# Editing a minibinder against a bacterial ECF transporter S component

The target is a bacterial ECF transporter S component: MRLSVKAMTITGAILLGGYAMGGTALLNLIFPPYGDHFLITMSSVYPGYHATRTFGDILVGVCYGATDGAFAGALFTWTYNYFAG

The starting minibinder is: DEELEKELEELEDDAFLILIFAIMTAVEIALLKKFMEEEEDGGGSGGVKPILEKIIEILQKKLRIFLRYLKELVEEQEEVEEEAKQQ

Every structure and effect described here is a computational prediction, and none has been confirmed by experiment.

## 1. Y69M

Does Y69M make this a weaker binder in the prediction? No, predicted binding is about the same.

On the binder's second helix, Y69 rests against target T41 and S44 and hydrogen bonds to S44. Methionine keeps only the T41 contact, which suggests that neither the ring nor its hydrogen bond is essential. The starting sequence remains the working design.

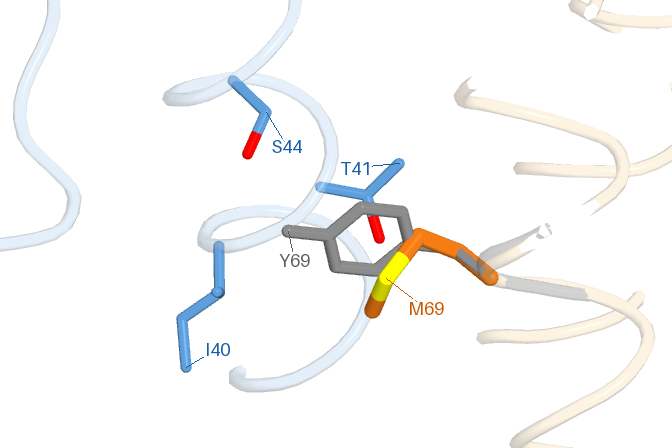
Binder edit Y69M beside target I40, T41 and S44, with the old side chain gray, the new one orange and target residues blue. Dashes in these pictures mark polar contacts in a single prediction; the text follows the consensus of the predictions, so the two can differ.

## 2. E28D, E38K and F66M

Is modelled binding enhanced by E28D, E38K and F66M together? No, it is essentially unaltered, and the edits are dropped.

On the first helix, the shorter D28 still touches target F71, A72 and L75 but avoids the like charge of target D68. K38 hydrogen bonds to target Y82, which glutamate only grazed. On the second helix, M66 gives up most of phenylalanine's packing against target T41, M42 and V45. Gains and losses may cancel.

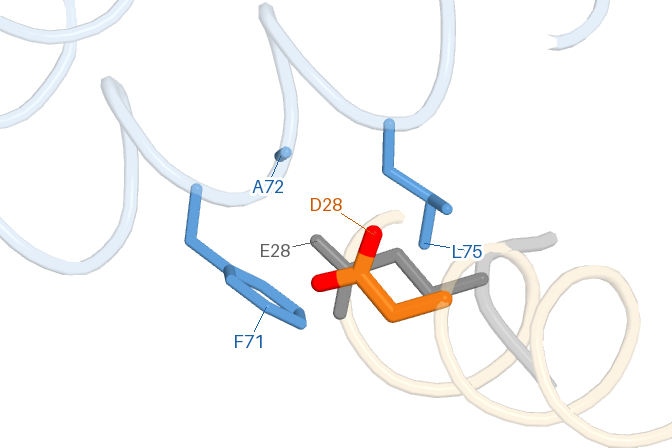
Binder edit E28D with target F71, A72 and L75.

## 3. L11Q and F66S

Does the variant with L11Q and F66S lose predicted affinity? Yes, it does, so the working design stands.

Q11, on the first helix, hardly reaches target H37, where leucine packed. S66 is too small to cover target T41, M42 and V45, and binder F21 trades target L16, A20 and F38 for V45. Lost hydrophobic packing is a likely cause, though the two edits cannot be separated.

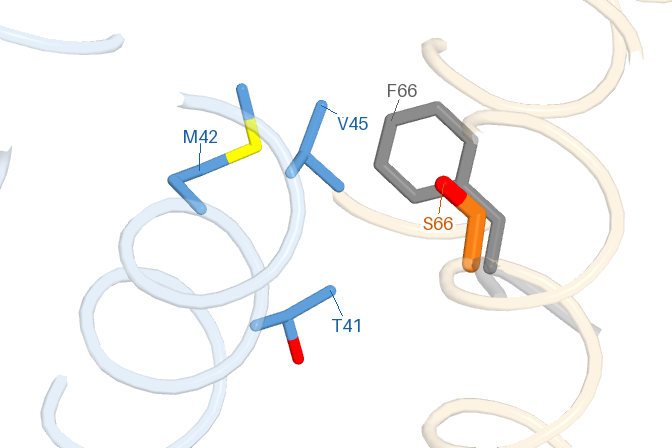
Binder edit F66S with target T41, M42 and V45.

## 4. D13Q and L17I

What would you expect D13Q and L17I to do to binding strength, if anything? They are predicted to weaken it greatly, and are discarded.

In the working design's first helix, D13 hydrogen bonds to target Y34 and L17 lies against target F38. The edited binder cannot be placed reliably on the target, so there are no new contacts to read. Losing the aspartate could matter, as could putting a beta-branched residue in the helix.

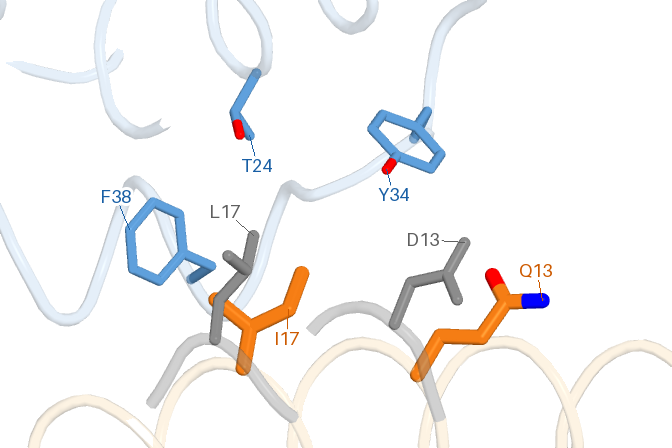
Binder edits L17I and D13Q with target T24, Y34 and F38.

## 5. D13E and Y69W

Are D13E and Y69W predicted to leave the target more firmly bound than the working design does? No, less firmly, and neither is kept.

E13 retains the negative charge but loses the hydrogen bond to target Y34, and binder E10 also leaves that ring. W69 contacts target I40 and T41 and lets go of S44. Because Y69M lost target S44 harmlessly, tryptophan's bulk or the loosened hold on Y34 is the more plausible cause.

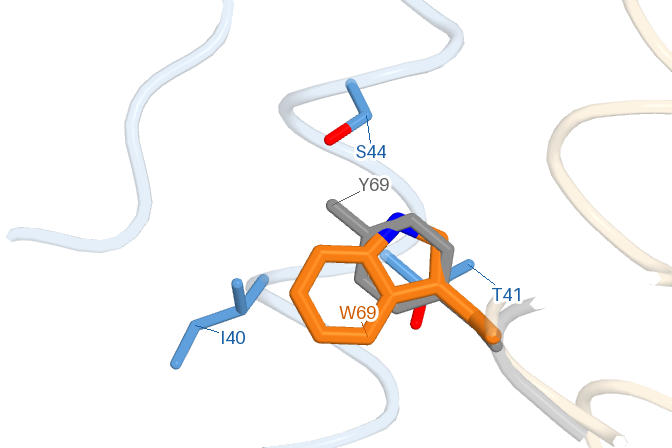
Binder edit Y69W with target I40, T41 and S44.

## 6. L17M, M24L and L59A

Do L17M, M24L and L59A weaken computed binding? No, it is about unchanged, and the working design stays.

M17 reaches target A20 as well as F38. Further along the first helix, L24 keeps target A72 and exchanges L16 for F76. On the second helix, A59 loses only a glancing contact with target F71. Nonpolar side chains still meet a nonpolar surface, which may explain the tolerance.

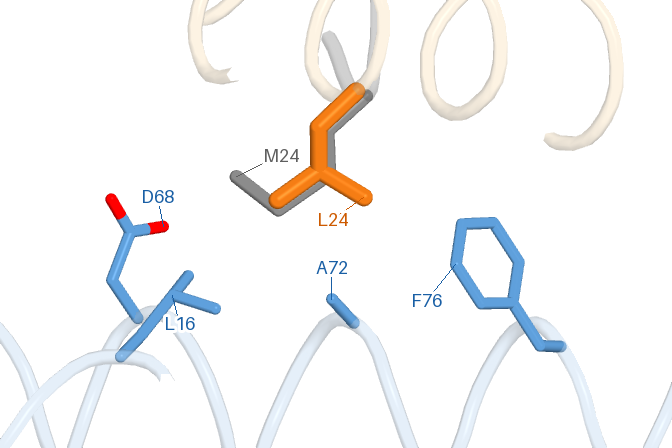
Binder edit M24L with target L16, D68, A72 and F76.

## 7. L11A, M24V and E28I

Does the variant with L11A, M24V and E28I lose predicted affinity? Yes, a great deal, and it is set aside.

Before the edits, L11 meets target H37, M24 meets target L16 and A72, and E28 meets target F71, A72 and L75. Afterward, no dependable bound arrangement emerges. Shortening side chains at several points along the first helix may remove too much support, but no single edit can be blamed.

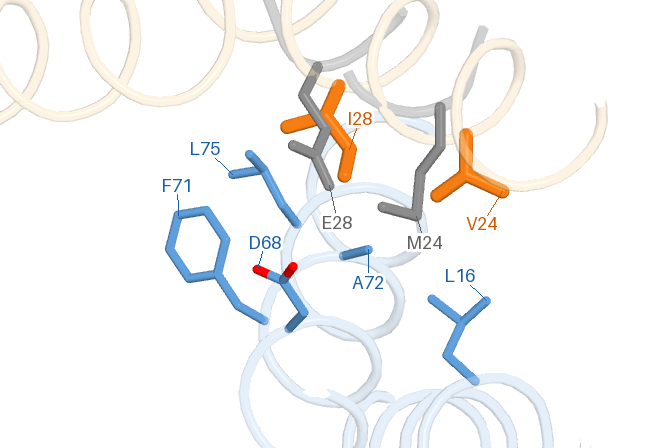
Binder edits E28I and M24V with target L16, D68, F71, A72 and L75.

## 8. E38I

What would you expect E38I to do to binding strength? Probably nothing, according to the prediction, so E38 stays.

Near the end of the first helix, isoleucine settles against target Y82, which glutamate only brushes. A nonpolar side chain suits an aromatic ring, but this spot may be too peripheral to matter.

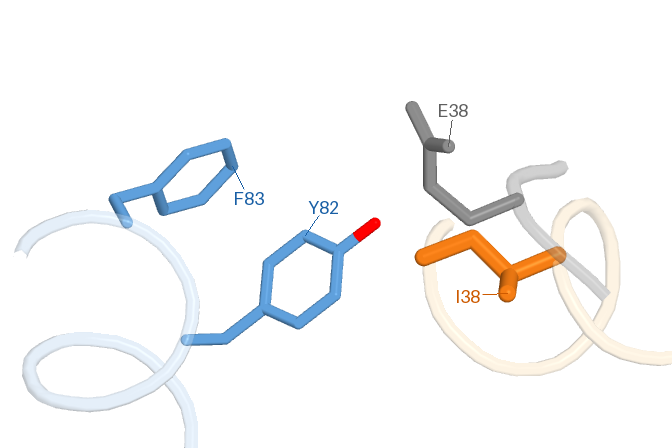
Binder edit E38I with target Y82 and F83.

## 9. L17M and Y69N

Are L17M and Y69N predicted to leave the target more firmly bound? Yes, more firmly, and both enter the working design.

M17 again adds target A20 to its F38 contact. N69 stays against target T41 and hydrogen bonds to it, replacing tyrosine's bond to target S44. A compact amide is a reasonable partner for threonine. L17M brought no evident gain in design 6, which hints at a role for N69, but neither edit is isolated.

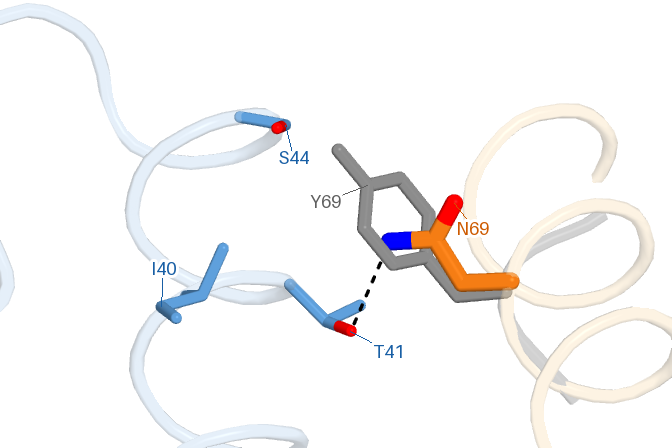
Binder edit Y69N with target I40, T41 and S44.

## 10. K62R

Does K62R make this a weaker binder in the prediction? No, it is predicted to be a stronger one, and R62 is carried forward.

At this second-helix position, both lysine and arginine lie against target V45 and form a salt bridge with target D68. With arginine, however, binder E28 no longer sits close to that aspartate. Reduced repulsion may explain the gain, perhaps helped by the good fit between a guanidinium group and a carboxylate.

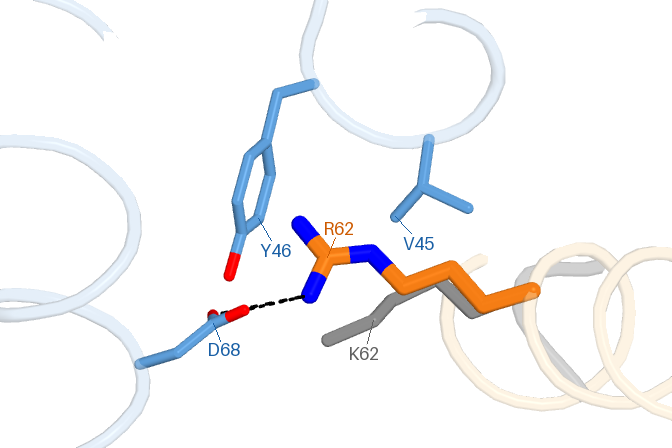
Binder edit K62R with target V45, Y46 and D68.

## 11. L11N

Is modelled binding enhanced by L11N? No, it is diminished, and leucine stays.

L11 presses against target H37, whereas asparagine scarcely reaches it. Since this edit comes alone, it offers good evidence that the histidine ring favors a sizeable nonpolar neighbor. That reading also fits the losses in the designs containing L11Q and L11A.

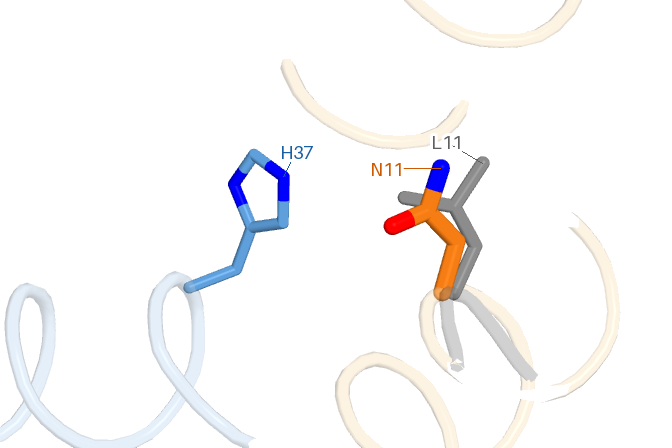
Binder edit L11N with target H37.

## 12. M24V and L31I

Does the variant with M24V and L31I lose predicted affinity? No, it is roughly preserved, and the working design is unchanged.

V24 gives up target L16 and A72 and touches F76 instead. Also on the first helix, I31 keeps target L75 and T79 and adds F76. The new packing may offset what is lost. M24V is tolerated here, so it is unlikely to explain design 7 alone.

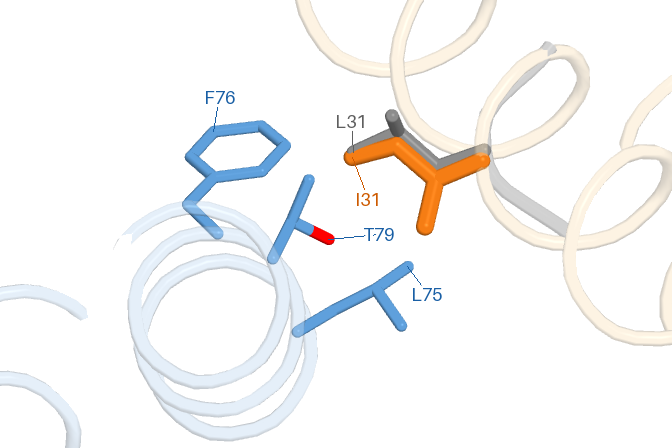
Binder edit L31I with target L75, F76 and T79.

## 13. L31I, E37K and A84I

What would you expect L31I, E37K and A84I to do to binding strength? They are predicted to strengthen it, and all three join the working design.

I31 again adds target F76 to L75 and T79, this time with binder M24 intact. Binder positions 37, on the first helix, and 84, on the second, have no lasting target contact before or after. Fuller hydrophobic packing by I31 is the visible explanation, though indirect effects of the other edits remain possible.

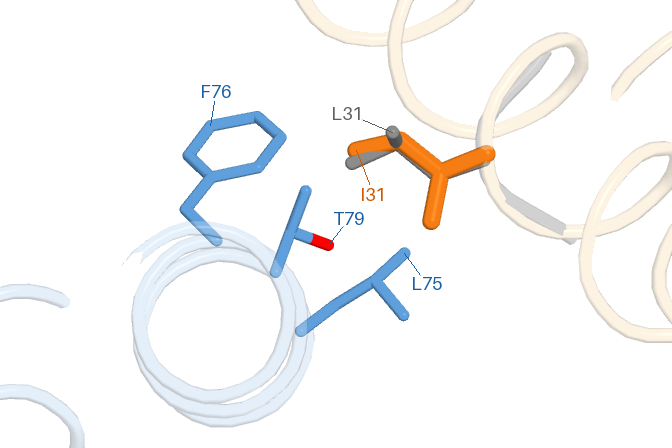
Binder edit L31I beside target L75, F76 and T79.

## 14. D14E and E28R

Are D14E and E28R predicted to leave the target more firmly bound? No, less firmly, and both are dropped.

On the first helix, D14 nestles against target G35, H37 and F38 and bonds to the H37 backbone. E14 keeps these contacts and adds hydrogen bonds in the same stretch, while R28 gains a salt bridge and a backbone hydrogen bond with target D68. Yet binder L11 loses target H37, and binder M24 loses target A72 and F76. The new polar contacts may be worth less than the displaced packing.

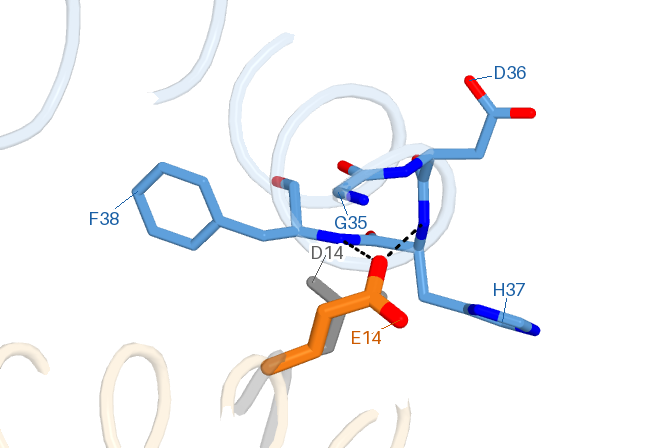
Binder edit D14E with target G35, D36, H37 and F38.

## 15. E10N, L11N and M24V

Do E10N, L11N and M24V weaken computed binding? Yes, by a large margin, and none is kept.

Early in the first helix, N10 still touches target Y34. N11 nearly loses target H37, while V24 only skims target A72, where methionine reached L16, A72 and F76. L11N was already costly alone, and loosening a second patch may compound the damage.

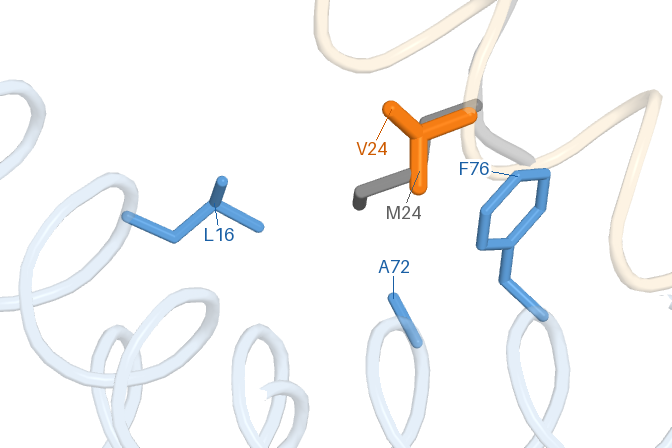
Binder edit M24V with target L16, A72 and F76.

## 16. R68K

Is modelled binding enhanced by R68K? No, it is essentially unaltered, so arginine stays.

Binder position 68 lies on the second helix and makes no persistent target contact with either side chain. The choice between lysine and arginine mattered at binder position 62, but here it seems to have no partner to affect.

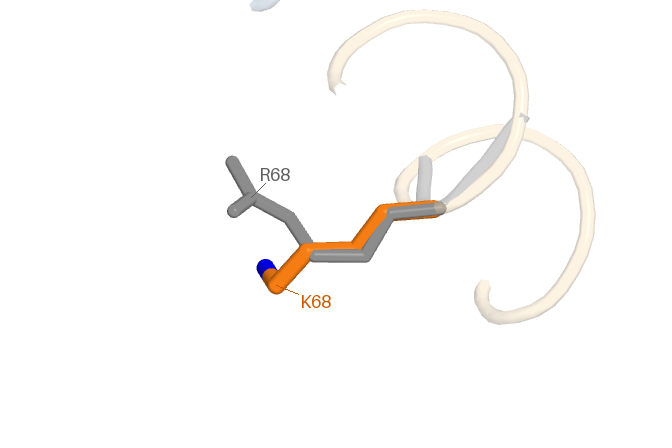
Binder edit R68K, with no target residue near enough to be drawn.

## 17. F35I

Does the F35I variant lose predicted affinity? No, it is about preserved, and the working design keeps F35.

Late in the first helix, phenylalanine leans on target L75, whereas isoleucine meets target W78. One hydrophobic contact appears to substitute for another.

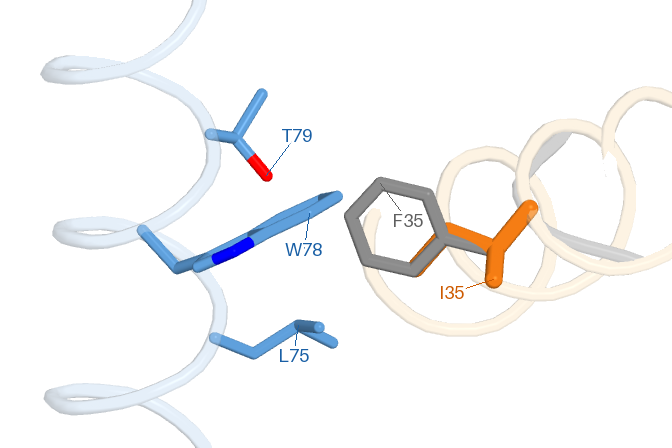
Binder edit F35I with target L75, W78 and T79.

## 18. M17L and V27G

What would you expect M17L and V27G to do to binding strength? Probably nothing, since the prediction hardly moves, and they are not adopted.

Restoring L17 keeps target F38 but loses A20. Glycine at first-helix position 27 removes most of valine's contact with target F76. Both contacts seem dispensable, which further suggests, without proving it, that Y69N drove the gain in design 9.

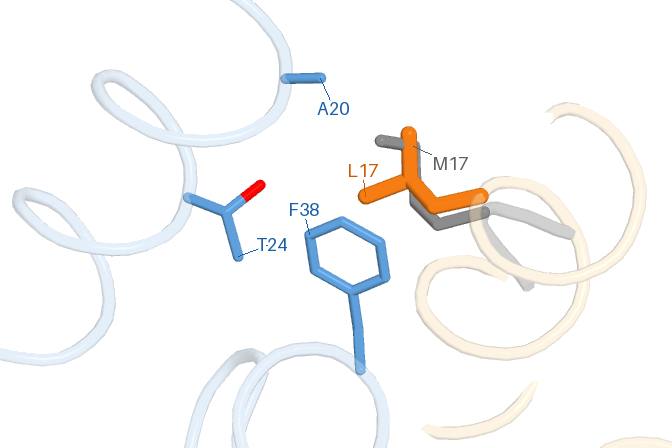
Binder edit M17L with target A20, T24 and F38.

## 19. E10V and M24F

Are E10V and M24F predicted to leave the target more firmly bound? No, less firmly, so the working design stands.

V10 keeps glutamate's contact with target Y34. F24 touches target L16 and F76 but loses A72. A rigid ring may fit this surface less well than flexible methionine, although valine's lack of charge or lower helix propensity could also contribute.

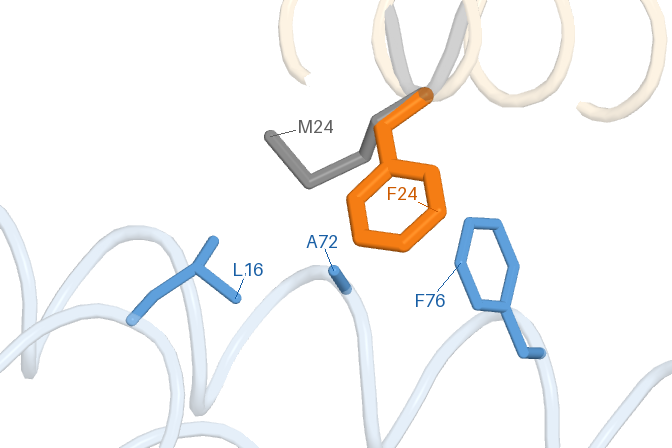
Binder edit M24F with target L16, A72 and F76.

## What the target wants from a binder

The best overall is design 13, which carries L17M, L31I, E37K, K62R, Y69N and A84I. Its interface is confidently modelled, and its predicted binding is far better than that of the starting design.

Its sequence is: DEELEKELEELEDDAFMILIFAIMTAVEIAILKKFMKEEEDGGGSGGVKPILEKIIEILQKRLRIFLRNLKELVEEQEEVEEEIKQQ

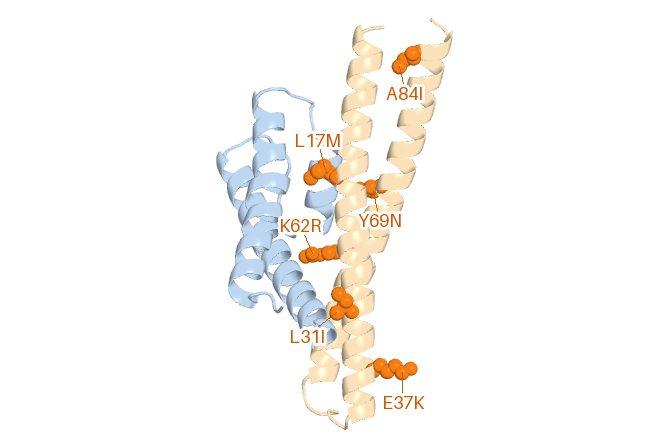
The whole final complex, with the target pale blue, the binder pale orange and side chains that differ from the start as orange spheres.

The predictions favor a long, mostly nonpolar face on the binder's first helix. Leucine at 11, against target H37, has the most direct support. Binder M17, I18 and F21 gather around target F38, flexible M24 spans target L16, A72 and F76, and I31 covers target L75, F76 and T79. Short aspartates at binder positions 13 and 14 supply hydrogen bonds to target Y34 and the H37 backbone.

On the second helix, they favor arginine at 62 opposite target D68, a large hydrophobic side chain at 66 over target T41, M42 and V45, and probably asparagine at 69 to bond with target T41. Binder positions 27, 35, 38, 59 and 68 appear to tolerate the edits tried.

The predictions argue against a small or polar residue at binder position 11. With less certainty, because the edits came in groups, they also disfavor replacing the binder's D13 or D14, serine at 66, isoleucine at 17, isoleucine or arginine at 28, phenylalanine at 24 and tryptophan at 69. Extra hydrogen bonds and salt bridges appear to help only when the existing packing survives.